Q: What chemical problem does this site pose?

A: The target, a PH domain-containing protein from Hirschia, presents a largely helical surface where leucines and prolines lie among charged residues, many of them acidic. A binder has to cover the greasy parts without stranding the charges.

Q: Take this target sequence: MPKADMELDRWLKGLTQIIGEVLWRDWDPMDINEDPTSIDVYDPLVPGILRLLLNDAEPSEVADHLWKLEEEDLKLSVSQADTVDAANMLVNETHIYMDEHPQPNTYK

And this 68-residue starting minibinder: MEERLERALLRIFAERYVRFVRKYLGDEEEARERARELAAGVSEEALNEFMDLYRSEFIEVRERRRAR

How certain are the answers about its mutants?

A: All structures and outcomes here are computed predictions, plausible but unverified by experiment. Each mutant is compared with the parent sequence, meaning the best design so far.

Q: Does Y54M lose or gain affinity?

A: It gains predicted affinity and becomes the parent sequence. In the binder's third helix, Tyr54 lies against target Asp43, Pro44 and Pro47. Methionine keeps only the prolines, whose nonpolar rings may suit a flexible, greasy chain.

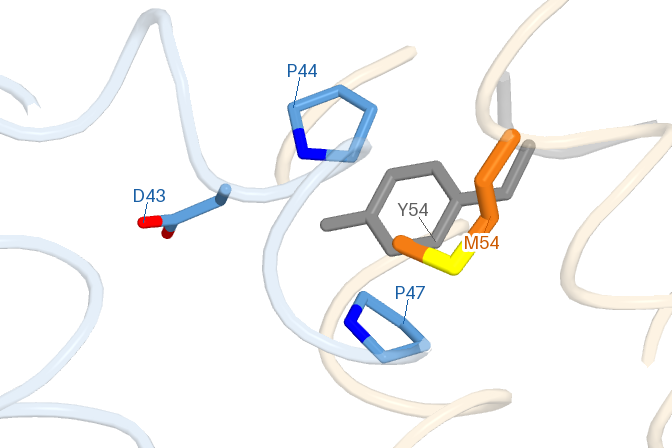
Y54M beside target Asp43, Pro44 and Pro47, with the old side chain gray, the new one orange and target residues blue. Here and below, any dashes link polar atoms that lie close in one sampled model; the discussion ignores those that don't recur across predictions.

Q: Would F13H, M51I, I59R and R62V hurt binding?

A: No, they should help, and all are carried forward. His13, in the first helix, adds a hydrogen bond to target Thr16. In the third, Ile51 adds contact with target Gly48, and Arg59 turns a simple contact with target Asp73 into a salt bridge. Val62 still covers target Met30 and Leu74, though without arginine's backbone hydrogen bond. The credit cannot be divided.

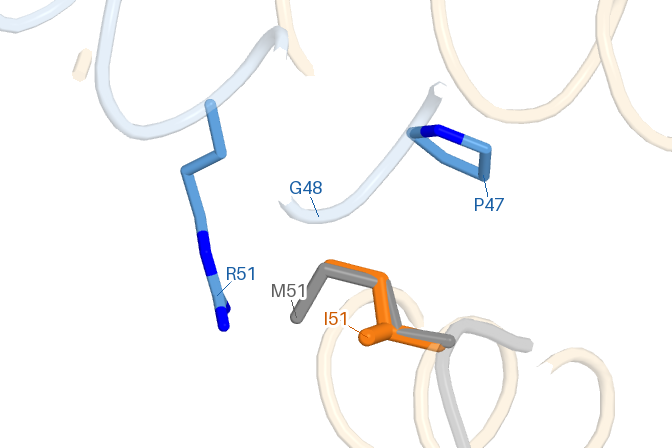
M51I with target Pro47, Gly48 and Arg51.

Q: Does combining R11M, I12L, L47V and F58Y improve binding, or is it a liability?

A: It's a major predicted liability. Met11 loses arginine's salt bridge to target Asp9, and Leu12 trades target Asp9, Leu12 and Lys13 for Thr16. Position 47 only grazes the target either way. Tyr58, in the third helix, loses target Pro44 and Asp73; its hydroxyl may fit this mostly nonpolar pocket poorly.

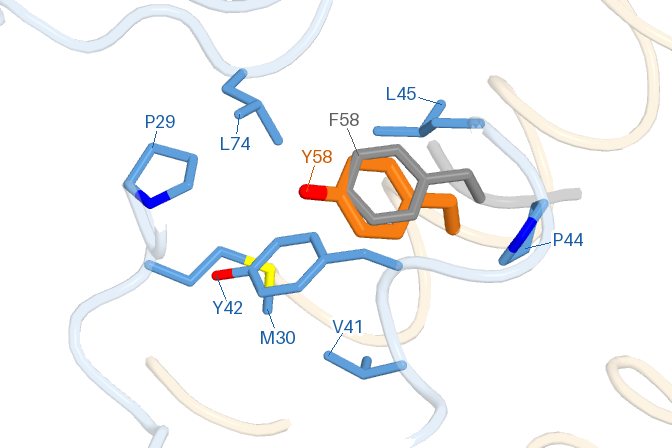
F58Y among target Met30, Tyr42, Pro44, Leu45 and Leu74.

Q: Which direction does binding move with R11L, H13F, R55T and F58Q?

A: Sharply downward, in the model. Leu11 and Thr55 forfeit salt bridges, to target Asp9 and to Glu72 and Asp73 respectively, while Phe13 cannot hydrogen-bond to target Thr16. Gln58 finds the backbone of target Val41 but leaves Met30 and Tyr42, probably a poor exchange for an aromatic ring.

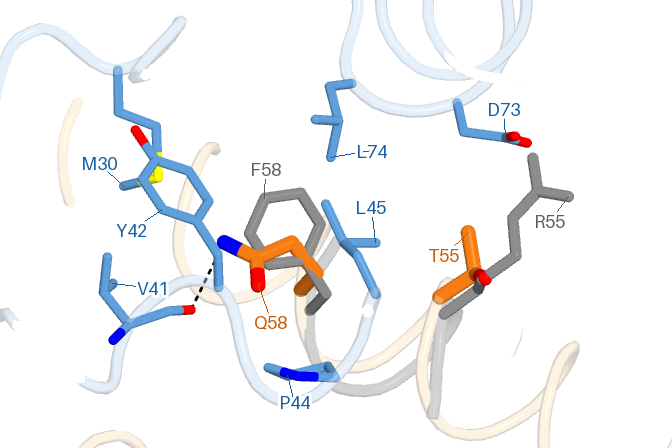
F58Q and R55T near target Val41, Pro44, Asp73 and Leu74.

Q: Would L9M make the binder better?

A: Probably not; predicted binding looks unchanged, so the parent sequence stays. This first-helix side chain keeps target Leu50 and swaps Leu12 and Leu54 for Pro47 and Arg51, apparently an even trade.

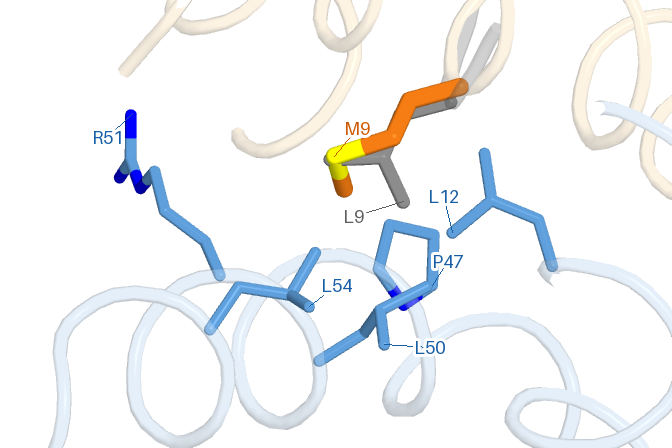
L9M with target Leu12, Pro47, Leu50, Arg51 and Leu54.

Q: Would A8S, L9P, F50A and F58I be expected to raise or lower binding?

A: Lower it greatly, most likely. The model cannot place this mutant reliably, so its contacts are unknown. Proline may disrupt the first helix where Leu9 meets the target's leucines, and the mutant also sheds aromatic bulk at positions 50 and 58.

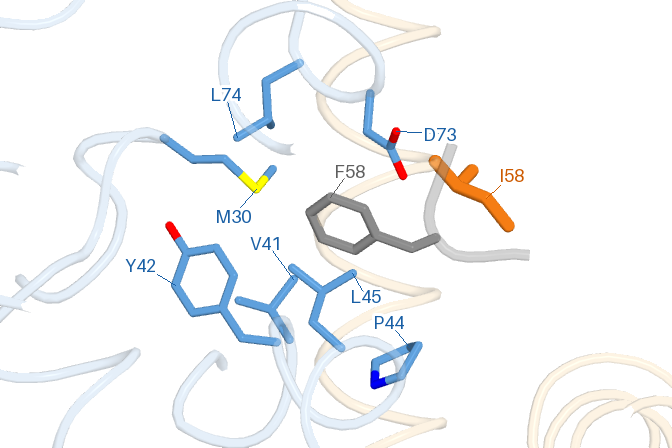
F58I laid onto the parent sequence's pose, near target Met30, Tyr42 and Leu74.

Q: With R16Q, M54P and R66I, is affinity lost or gained?

A: Much is predicted to be lost. Gln16 touches target Asp43 without arginine's salt bridge, and Ile66 trades a hydrogen bond to target Leu74's backbone for contact with Ile32. Pro54 leaves target Pro44 and Pro47 and, lacking a backbone NH, may distort the third helix.

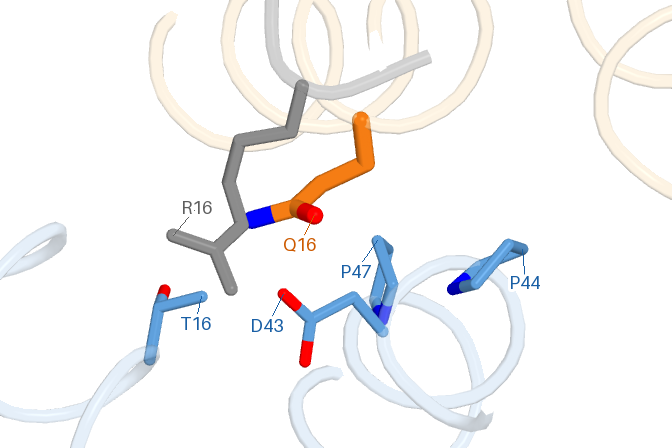
R16Q beside target Thr16 and Asp43.

Q: Would E6V, A8R and L9M hurt how the binder sticks?

A: No, they are expected to help, and this mutant becomes the parent sequence. Where Ala8 touches only target Leu8, Arg8 also pairs with Asp5 and Asp9, while binder Arg11 lets go of that aspartate. Met9 spans target Leu12, Leu50, Arg51 and Leu54; position 6 has no lasting contact before or after. Since L9M alone looks neutral, Arg8 is a plausible contributor, though it is not isolated.

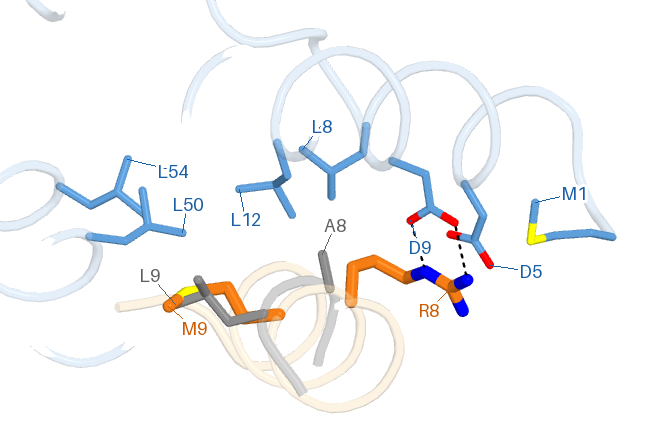
L9M and A8R with target Asp5, Leu8, Asp9, Leu12, Leu50 and Leu54.

Q: Are R8I, K23V, F58L and R66T an improvement or a liability?

A: A liability, by prediction. Ile8 stays against the target's aspartates but cannot pair with their charges. Val23 loses lysine's links to target Thr37 and Asp40, and Thr66 loses the bond to target Leu74. The smaller Leu58 no longer reaches target Met30, Tyr42 or Asp73.

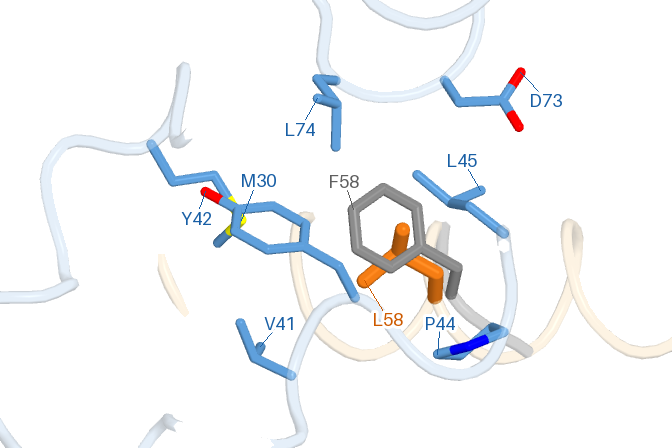
F58L among target Met30, Tyr42, Pro44, Leu45 and Leu74.

Q: Which way does binding go with K23L, F58L, R59V and R66L?

A: Downward, as modelled. Leu23 and Val59 give up salt bridges to target Asp40 and Asp73, and Leu66 disengages. Leu58 again covers only part of the pocket. Nonpolar replacements seem ill suited to these acidic spots, though the mutations' effects are entangled.

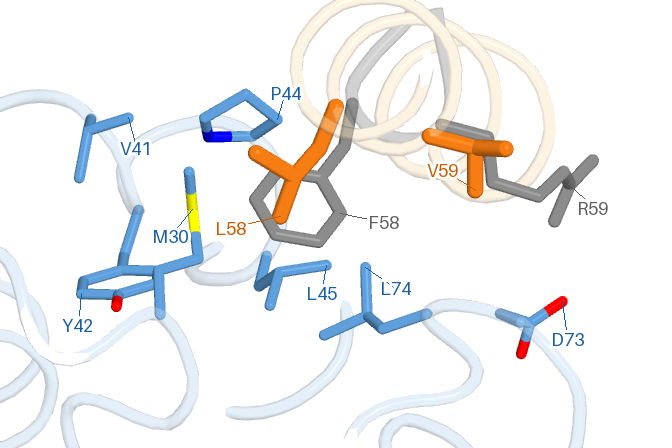
F58L and R59V near target Pro44, Leu45, Asp73 and Leu74.

Q: Would D27E make a better binder?

A: Probably not; predicted binding is about the same. This loop position keeps its charge and has no lasting target contact in either form.

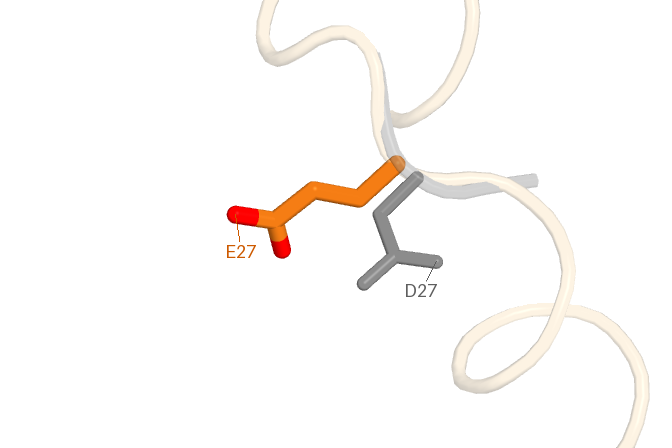
D27E, with no target residue close enough to draw.

Q: Should E49R raise or lower binding?

A: Neither; it would likely leave binding unchanged. Although in the third helix, position 49 engages the target with neither side chain, which may explain why reversing its charge matters little.

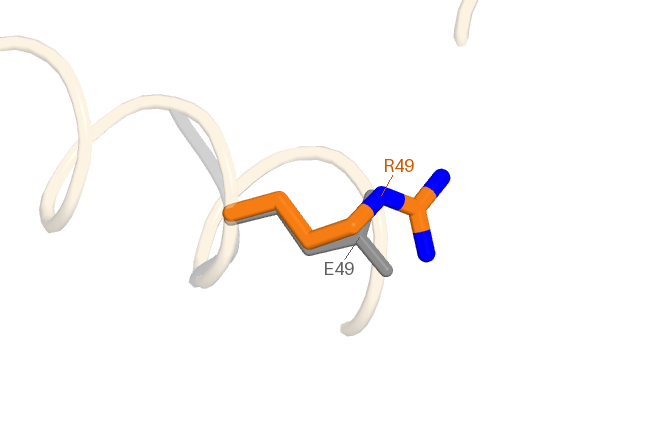
E49R, with no target residue near enough to show.

Q: Does the mutant with E2S, R16E, Y17F and R68Q lose or gain affinity?

A: Neither, in the prediction. Ser2 drops a hydrogen bond to target Thr106, and positions 17 and 68 stay out of contact. Glu16 replaces a salt bridge to target Asp43 with a nearby like charge. The contacts don't explain why that is tolerated, but the bridge appears dispensable.

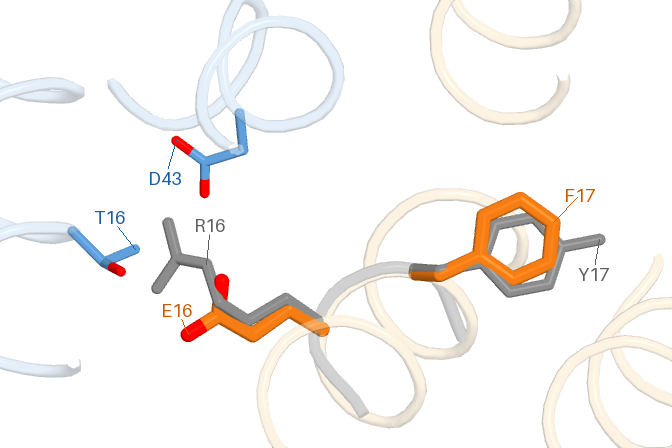
R16E and Y17F, with target Thr16 and Asp43.

Q: Would N48D hurt binding?

A: No, likely no real effect. In the third helix, asparagine's hydrogen bond to target Arg51 becomes a salt bridge. The greater cost of taking a charge out of water may cancel the attraction.

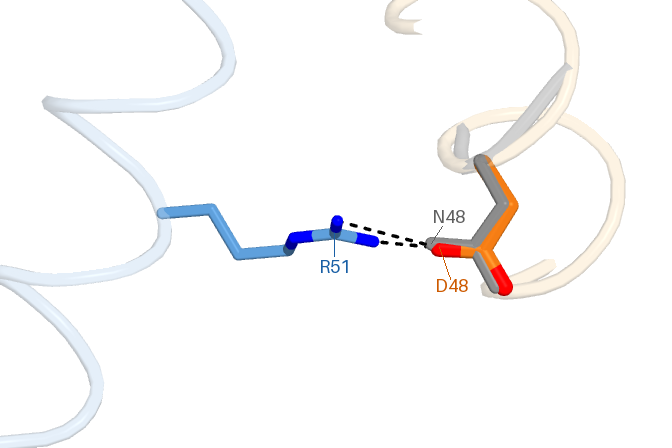
N48D beside target Arg51.

Q: Do I12N, I51L and R55N improve binding, or are they a liability?

A: They're a predicted liability. Asn12 keeps target Lys13 but loses Asp9 and Leu12, and Leu51 slips off target Arg51. Asn55, shorter and neutral, loses arginine's salt bridges to target Glu72 and Asp73. Both nonpolar coverage and charge pairing seem to suffer.

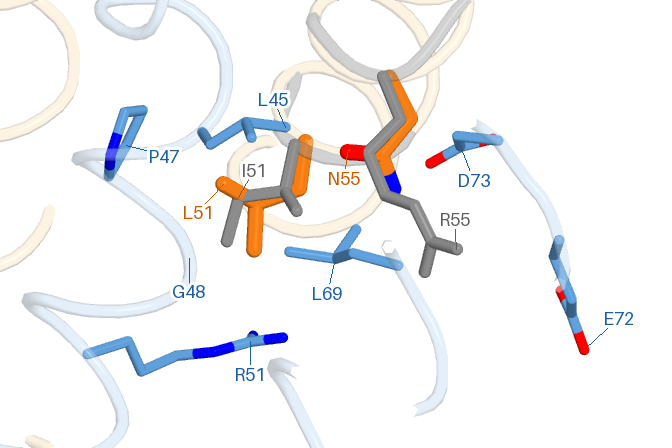
I51L and R55N with target Pro47, Gly48, Arg51, Glu72 and Asp73.

Q: Where does binding move with M1A, M9I, Y24Q and F58H?

A: Far downward, the model suggests. Ala1 leaves target Leu54, and Ile9 retains only target Leu50. Gln24 loses tyrosine's hydrogen bonds and close fit with target Asp40 and Val41. His58, smaller and more polar than phenylalanine, misses target Met30, Tyr42 and Asp73.

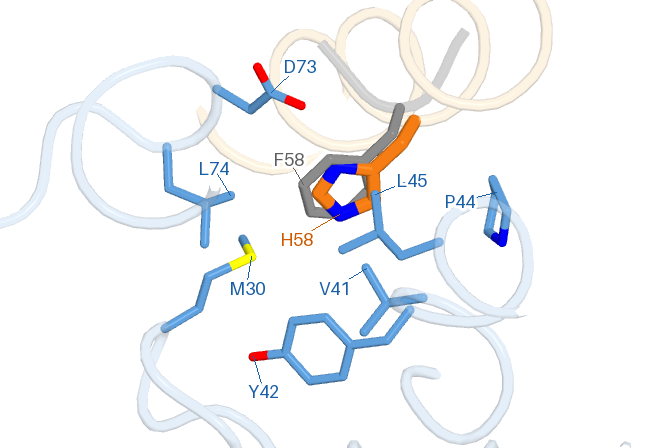
F58H among target Met30, Tyr42, Pro44, Leu45 and Leu74.

Q: Would R16E, Y24R and R65F make the binder better?

A: Probably not; predicted binding looks far worse. Glu16 and Arg24 both fall out of contact, while Phe65 touches target Ile32 just as arginine does. Because R16E is tolerated in another mutant, suspicion falls on losing Tyr24's hold on target Asp40 and Val41, without proof.

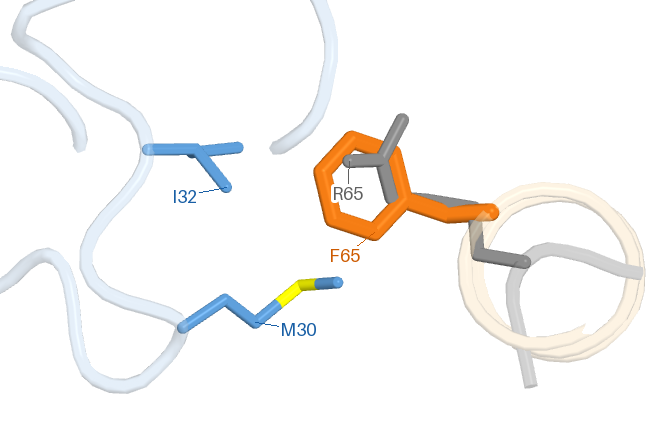
R65F near target Met30 and Ile32.

Q: Which design is best overall?

A: The one carrying E6V, A8R, L9M, F13H, M51I, Y54M, I59R and R62V. It is predicted to bind far better than the start, with a confidently modelled interface.

Its sequence is: MEERLVRRMLRIHAERYVRFVRKYLGDEEEARERARELAAGVSEEALNEFIDLMRSEFREVVERRRAR

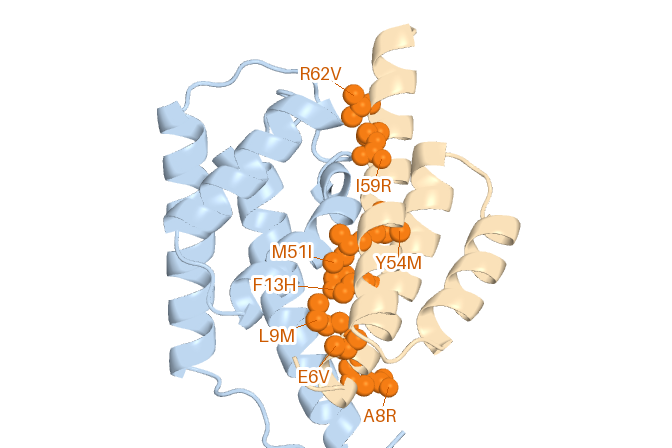
The whole final complex, with the target pale blue, the binder pale orange and side chains that differ from the start as orange spheres.

Q: What does this target want from a binder?

A: The predictions favor a nonpolar center. Binder Phe58 fills the pocket lined by target Met30, Tyr42, Pro44, Leu45 and Leu74; every mutant replacing it fares worse, though always with other mutations present. Binder Ile51 and Met54 cover the target's prolines, while Leu5, methionine or leucine at 9, and Ile12 meet its leucines.

Around that center, they favor matched polar groups: binder Arg8 for target Asp5 and Asp9, Arg55 and Arg59 for the target's Glu72 and Asp73 patch, His13 for target Thr16, and Lys23 and Tyr24 for target Asp40. Not every salt bridge pays, as binder positions 16 and 48 suggest, and positions 27 and 49 look tolerant. The predictions argue against prolines within the binding helices, replacing Phe58 or Tyr24, and stripping the positive charges at 8, 23, 55 and 59.